# Side-chain swaps in a minibinder against a DNA-binding response regulator

The binder covered a largely helical patch near the C-terminal end of a DNA-binding response regulator, where lysines and an arginine lay among hydrophobic residues beside a serine-rich loop. Nothing was tested at the bench, and all structures and changes in binding described here were computed.

Target sequence: MESIRICIVEDDLDWLRGLTDYLNRQVDLTVVDSRSTAIEARELFMTTAPAADVVLMDIMLQDEPAGIGLVEQAFLSWGAKVIMLTSMEEKDFIFRSFQAGAIDYQIKSRFEELPAIIRAVHARQSSINAAVAEQMREEFRRLKRLEQQFKMKEVRDLITPTELQVLDMIDQGHTQTEIANRFFISLRTVKIHVGHILKKLGSPSSKDAAQQLRNLGFFERGSGSGLGANLLNTDKEKRNDSDNDKKSEKSN

Starting binder, 66 residues: MDKEEFQYIINNDAYDTLDENDVDVDDPKVLRRYGKQILKDLEEDVTPEYVELVMKRLKEVKKARQ

In silico complex, binder last:
Amino acid sequence: MESIRICIVEDDLDWLRGLTDYLNRQVDLTVVDSRSTAIEARELFMTTAPAADVVLMDIMLQDEPAGIGLVEQAFLSWGAKVIMLTSMEEKDFIFRSFQAGAIDYQIKSRFEELPAIIRAVHARQSSINAAVAEQMREEFRRLKRLEQQFKMKEVRDLITPTELQVLDMIDQGHTQTEIANRFFISLRTVKIHVGHILKKLGSPSSKDAAQQLRNLGFFERGSGSGLGANLLNTDKEKRNDSDNDKKSEKSN
Amino acid sequence: MDKEEFQYIINNDAYDTLDENDVDVDDPKVLRRYGKQILKDLEEDVTPEYVELVMKRLKEVKKARQ
Repeated sequence: MESIRICIVEDDLDWLRGLTDYLNRQVDLTVVDSRSTAIEARELFMTTAPAADVVLMDIMLQDEPAGIGLVEQAFLSWGAKVIMLTSMEEKDFIFRSFQAGAIDYQIKSRFEELPAIIRAVHARQSSINAAVAEQMREEFRRLKRLEQQFKMKEVRDLITPTELQVLDMIDQGHTQTEIANRFFISLRTVKIHVGHILKKLGSPSSKDAAQQLRNLGFFERGSGSGLGANLLNTDKEKRNDSDNDKKSEKSN
Repeated sequence: MDKEEFQYIINNDAYDTLDENDVDVDDPKVLRRYGKQILKDLEEDVTPEYVELVMKRLKEVKKARQ
């Protein structure tokens, strides 16, 4: 009977060696290759020969989430089933991994569960066809969109329309004095409103709060209307706009 | 206003002040001047206690941005 062939992509060499030794002690598992950098892994996946049945792919390589970009290459080149490894559960990185075609994930501290996961993934008829993988990716994207919609509803229930207008002006780069003049209120009144907003949102600053709401899609102003902190330069940022860049949500 | 709200206001004003000005937080006279101005703009009492609080926040925000 042939062993399940495993390729590991992991930049921590001590952990890579320990995991390799652990998996090779399993009678039905063989680590046939490993790479410790994203560049080396990318080069390996560009070969025409199938190297492994299962790839264990670290999400973070050299302090970047480079493992996510390699998932599709491993699938397209080898038809490999990719299990992502992570040091902690970062929902955004896990969702993006499944969008790229990963079939499962595991926390590195629970590495002892990996043989069972590898066997289960392999036993399910060696390959997940493209249609099944696409269906899984679509369902996770749908769930992420629902989570974002729920977050938007929470903010909308908490922030009044006037408070939203104040944050919109801050996102456009207006000073508190300009806001006070626009609404015909005192500077003190603006500061009190801002303080109330920040307490409601748990945000350290009004610029951070405005960024949070922009990332959720509250400020859908078209490319030419904003006077944000970006000093009106005409960069390409405006084209990436409307469908909600989720990466900034983690900073709050 | 309650104490928690006051802290949020002062913290935000420290961020804005440091964004708009090159504040030398190691010069006590400069730091005290900006601290007093923040309190004046908020129409709060300019007490030594409040001024020291705002000066502390200015230093903390400057350090966090480095």

Helix 1 of the binder ran along the target from K191 to K207, while the end of helix 2 and the following loop met L187, R188 and K191. Residues numbered 176 and above belong to the target, and all others to the binder. Each mutant was compared with the parent, the best design up to that point, which changed only where stated.

## The end of helix 2 and the S206 site

L42Y was predicted to be highly unfavorable for binding. At the end of helix 2, leucine had rested against K191 and hydrogen-bonded to R188 through its backbone. Tyrosine kept the K191 contact but lost that bond, and E43 also left R188, suggesting that the larger ring displaced this segment.

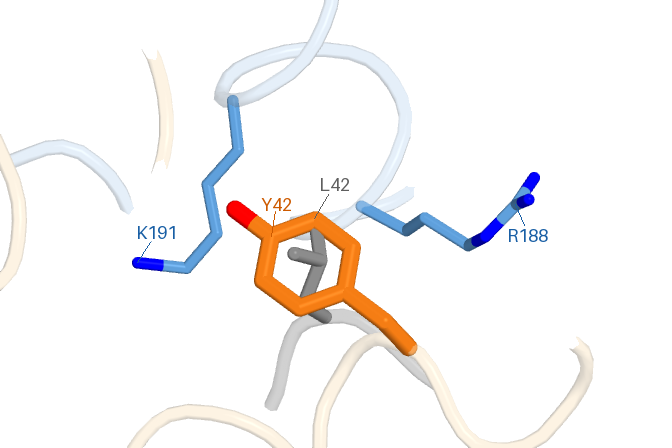
L42Y beside R188 and K191, with the old side chain gray, the new one orange and target residues blue, as in all close-ups. The close-ups each come from a single predicted structure, whose polar contacts are dashed; only those that persist from model to model count as bonds in the text.

All told, the N12D mutant was computed to bind much more weakly. In helix 1, asparagine had touched L198 and hydrogen-bonded to S206 and its backbone. Aspartate kept those bonds and reached Q176 but left L198, while the D19–K207 salt bridge and D41–L187 contact disappeared. A charge may have been poorly tolerated so near a hydrophobic side chain.

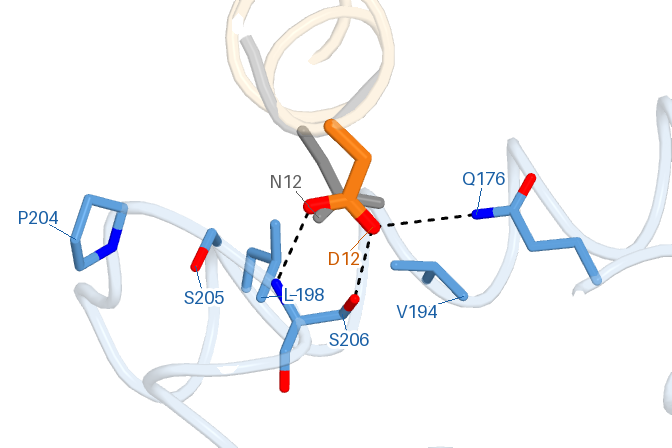
N12D among Q176, L198 and S206.

If the binder took on D2T+N12D, its predicted engagement with the target was severely impaired. D12 made the same contacts as before, and threonine in the N-terminal loop gave up the salt bridge from D2 to K199. Because N12D alone had been so costly, the effect of D2T remained unclear.

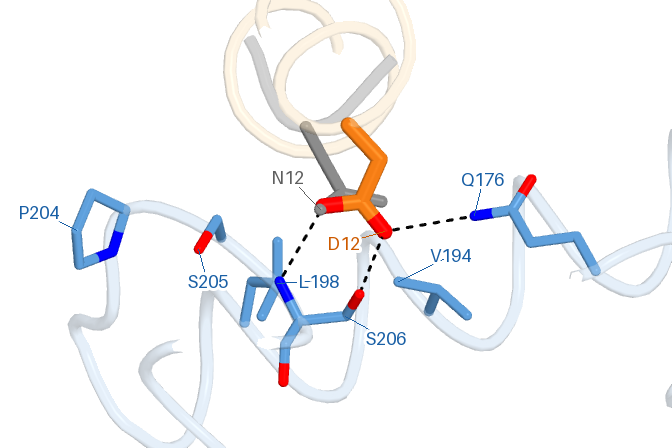
N12D in the double mutant, with Q176, L198 and S206.

With E43S in place, predicted binding stayed about level. The loop glutamate had lain against R188, which the shorter serine only grazed, and N12 gained a contact with V194. The long acidic side chain therefore seemed dispensable, but the swap was not retained.

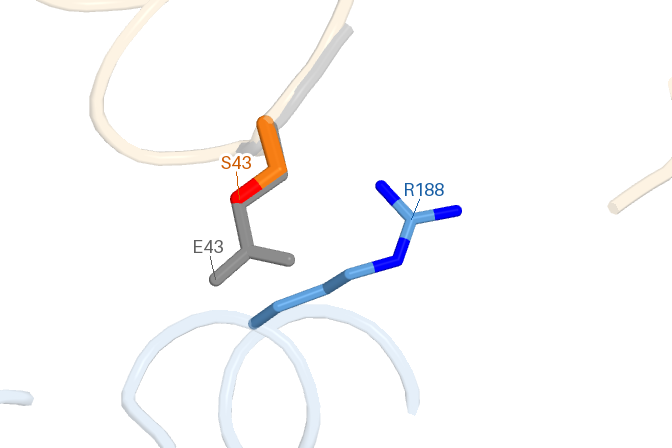
E43S next to R188.

## Helix 1 near K199 and the contacts around K191

When the binder carried E5Y, its computed affinity fell. Tyrosine extended this helix 1 position's contact from H196 alone to G195 and K199 as well, but the D2–K199 salt bridge and N11's hydrogen bond to the P204 backbone were lost. The ring may have been too bulky to let its neighbors settle.

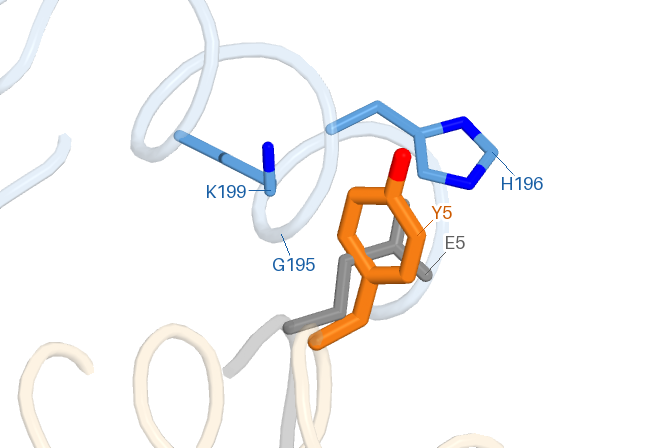
E5Y against G195, H196 and K199.

Modelled with the target, the D41L mutant appeared to be a far weaker binder. The helix 2 aspartate had touched L187, so leucine might have seemed a natural partner, yet the mutant could not be placed reliably. No contacts were available to explain the result, although removing an acid near a basic surface may have contributed.

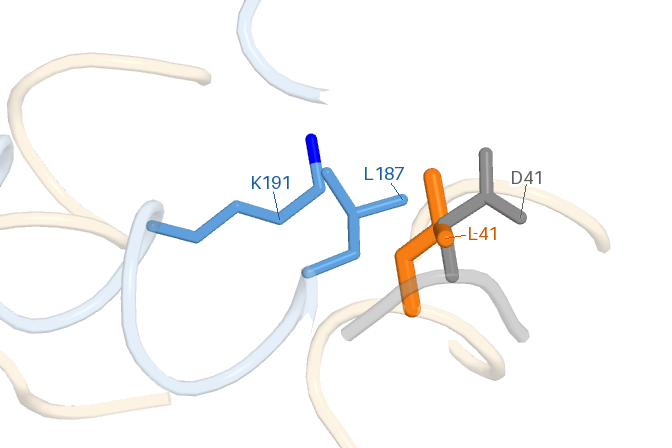
D41L laid onto the parent's pose, near L187 and K191.

E4W+I9N, both in helix 1, was predicted to be unfavorable for binding. Tryptophan lay against H196 and K199 but could not reproduce the E4–K199 salt bridge. Asparagine hydrogen-bonded to the K191 backbone while giving up isoleucine's contacts with I192 and G195. The D2–K199 and D41–L187 contacts also vanished, and neither swap could be singled out.

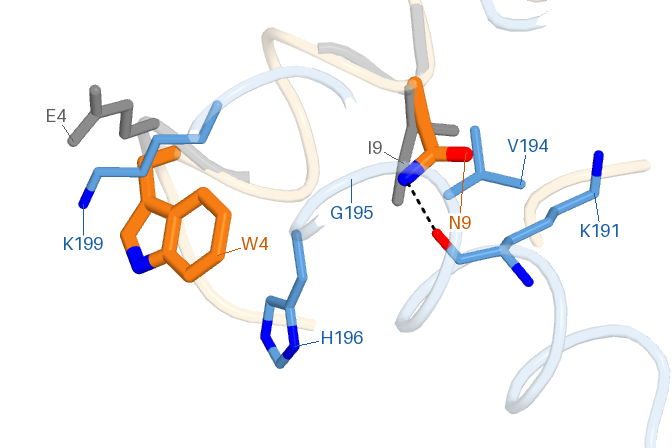
E4W+I9N near K191, G195, H196 and K199, with the parent laid onto the new pose.

Overall, the E5D mutant was computed to bind more strongly, and it became the parent. Where glutamate had leaned on H196, the shorter aspartate formed a salt bridge with K199, probably because its charge sat better beside the lysine. Elsewhere, N12 gained V194 and I9 lost G195.

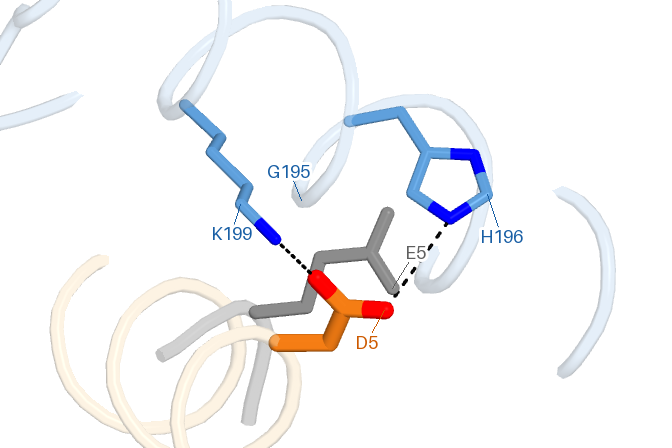
E5D beside G195, H196 and K199.

Once the binder took on E4K+I9L, its predicted engagement was greatly impaired. No dependable binding geometry emerged to compare with the parent's E4–K199 salt bridge or I9's contacts with K191 and I192. Lysine might have repelled K199, and leucine might have fitted less well than β-branched isoleucine, but the two were not separated.

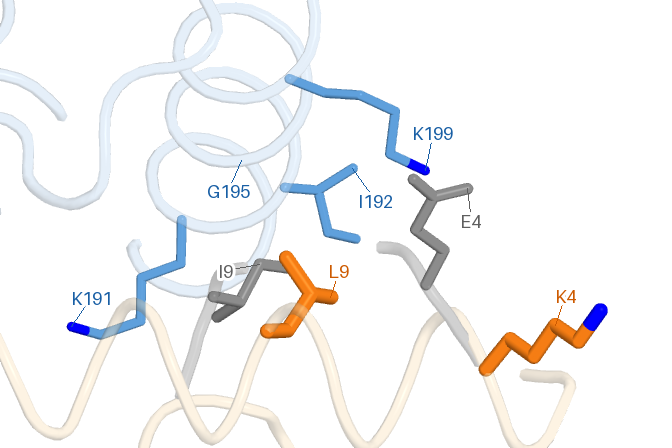
E4K+I9L with K191, I192, G195 and K199.

With D13N+E44D in place, predicted binding fell steeply. In helix 1, asparagine reduced the D13–K191 salt bridge to a hydrogen bond. In the loop, aspartate lost the bridge from E44 to R188, perhaps for lack of reach. The I9–K191 and N12–V194 contacts also lapsed, and either swap could have driven the decline.

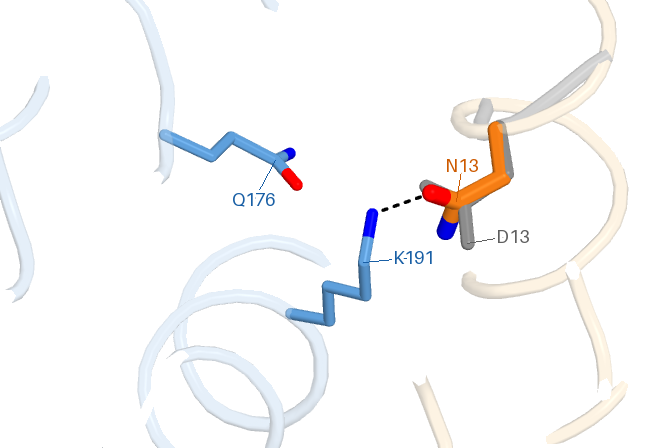
D13N near Q176 and K191, with the parent laid onto the new pose.

When the binder carried D5Y+Y15M, its expected affinity dropped. Tyrosine again covered G195, H196 and K199, this time replacing a salt bridge, and I9 shifted from I192 to G195. Farther along helix 1, methionine only brushed P204 and S205, where the Y15 ring had rested. The result agreed with E5Y, though Y15M may have shared the cost.

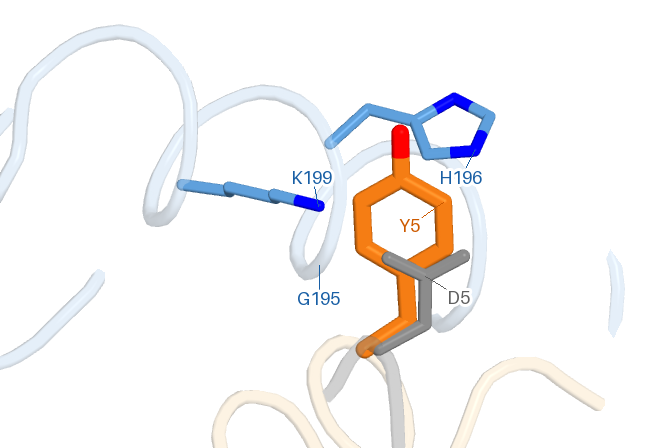
D5Y against G195, H196 and K199.

## The binder's periphery and its contacts from R188 to P204

In the modelled complex, the K3E+V54I mutant seemed a stronger binder, and it became the parent. Neither position, in helix 1 and helix 3 respectively, held a lasting target contact before or after, and Y15 lost P204, so the contacts did not explain the gain. A more negative charge near the basic patch or better internal packing might have helped.

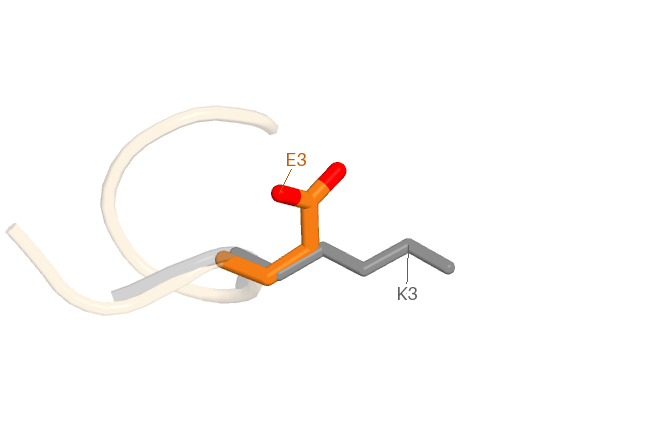
K3E, with no target residue close enough to be drawn.

Y8Q+N11F, both in helix 1, was predicted to be very unfavorable for binding. Glutamine kept tyrosine's contact with L198 but not with K199. Phenylalanine could not make N11's hydrogen bond to the P204 backbone and scarcely reached that residue. The D2–K199 salt bridge, E4's packing against K199 and a hydrogen bond that D5 made to H196 in this parent were also lost, suggesting that the start of the helix had loosened.

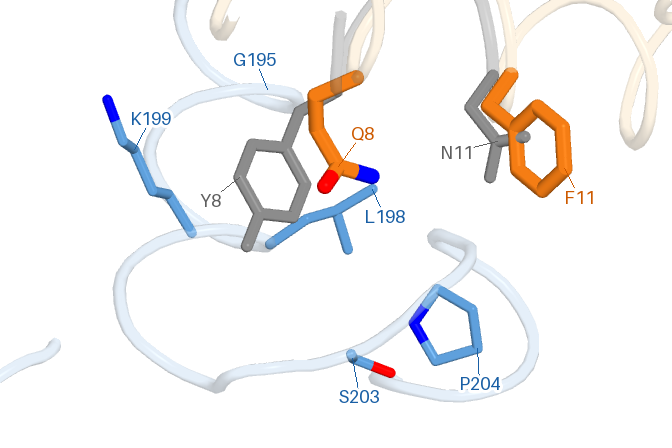
Y8Q+N11F near L198, K199 and P204.

On balance, the L42A+E43S mutant was computed to bind more weakly. Alanine kept the backbone hydrogen bond to R188, and S43 added one, but positions 42 and 13 no longer packed against K191. Since E43S had been neutral in an earlier parent, shortening L42 was the likelier cause.

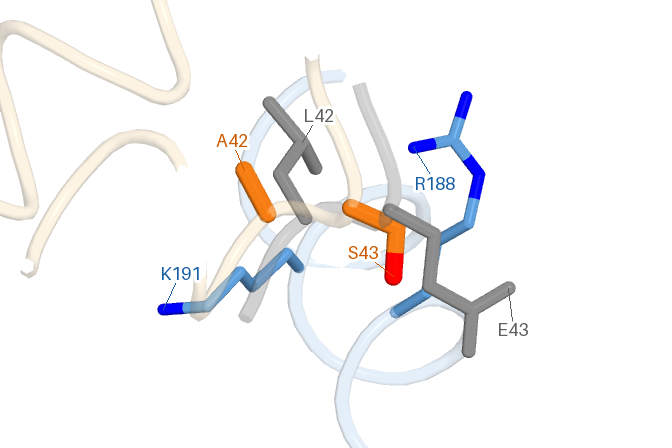
L42A+E43S beside R188 and K191.

If the binder took on K29E, its predicted engagement was essentially preserved. Neither lysine nor glutamate at this helix 2 position made a persistent target contact, and the swap was not kept. Added negative charge thus did not appear to help everywhere.

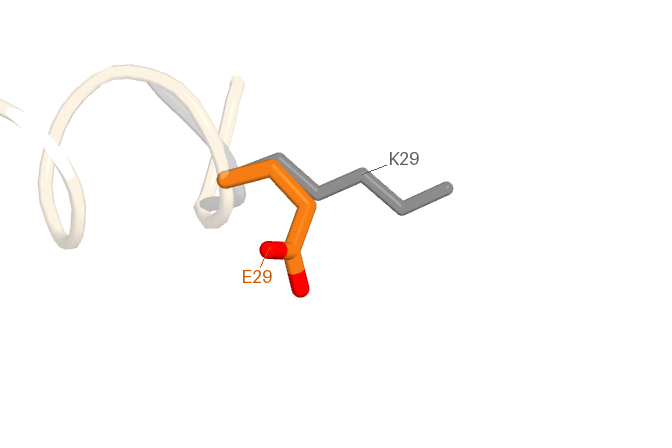
K29E, with the parent laid onto the new pose and no target residue near enough to be drawn.

With D5L+L58F in place, predicted binding rose, and this mutant became the parent. Leucine exchanged aspartate's hydrogen bond to H196 and salt bridge to K199 for packing against G195 and H196, and Y15 regained P204. Leucine may have suited the flat surface left by glycine without tyrosine's bulk. Position 58, in helix 3, had no steady target contact in either form, but could have contributed through the fold.

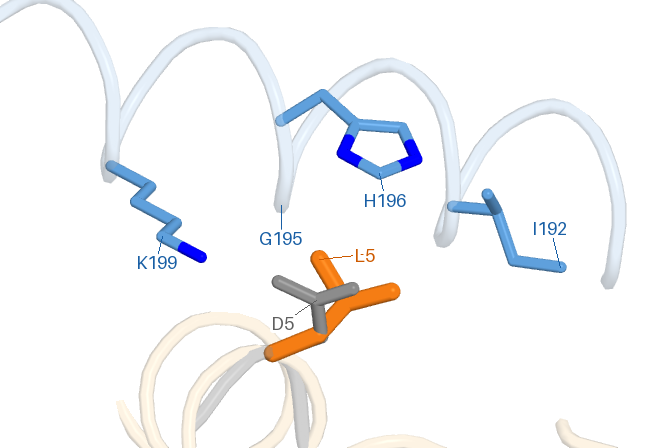
D5L among I192, G195, H196 and K199.

When the binder carried N11D, its computed affinity held roughly steady, and the parent was retained. Aspartate lost the hydrogen bond to the P204 backbone and found no other lasting partner. That bond therefore seemed expendable, hinting that its loss alone had not accounted for the Y8Q+N11F result.

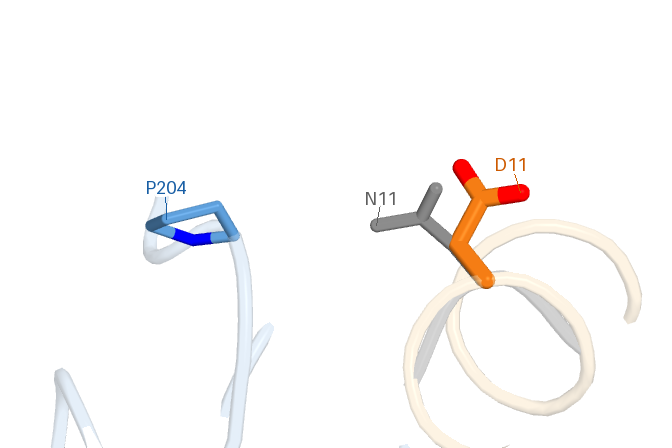
N11D near P204.

## The interface as a whole

The best design differed from the start by K3E+E5L+V54I+L58F, with position 5 having passed through aspartate. It was predicted to bind much more strongly than the starting binder, through a confidently modelled interface.

Final binder: MDEELFQYIINNDAYDTLDENDVDVDDPKVLRRYGKQILKDLEEDVTPEYVELIMKRFKEVKKARQ

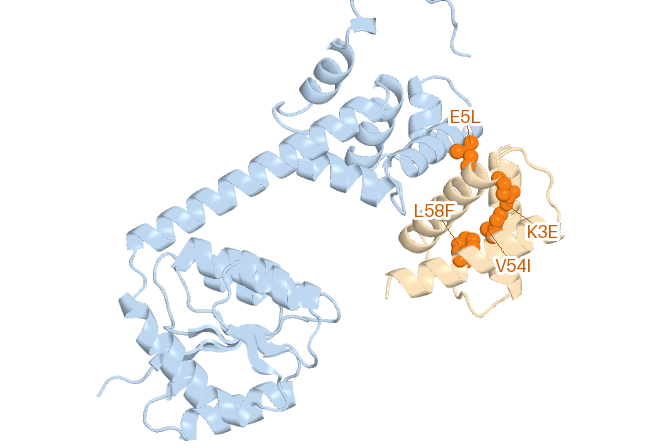
The final complex, with the target pale blue, the binder pale orange and side chains that differ from the start shown as orange spheres.

The predictions favored a binder that met the target's basic residues with acids: D2 and E4 at K199, D13 at K191, D19 at K207 and E44 at R188. Between these, Y8 covered L198 and K199, I9 lay against K191 and I192, and Y15 rested on P204 and S205. Where these positions were swapped, it was always in pairs, so their individual weights remained uncertain.

Single swaps gave clearer support for neutral asparagine at position 12 beside L198 and S206, aspartate at 41 beside L187, and leucine at 42 against K191. Position 5 favored a compact side chain, either aspartate or, together with F58, leucine. Serine at 43, aspartate at 11 and glutamate at 29 were tolerated. The predictions argued against tyrosine at 5 or 42, aspartate at 12, leucine at 41, and combinations that stripped both salt bridges and hydrophobic packing from helix 1.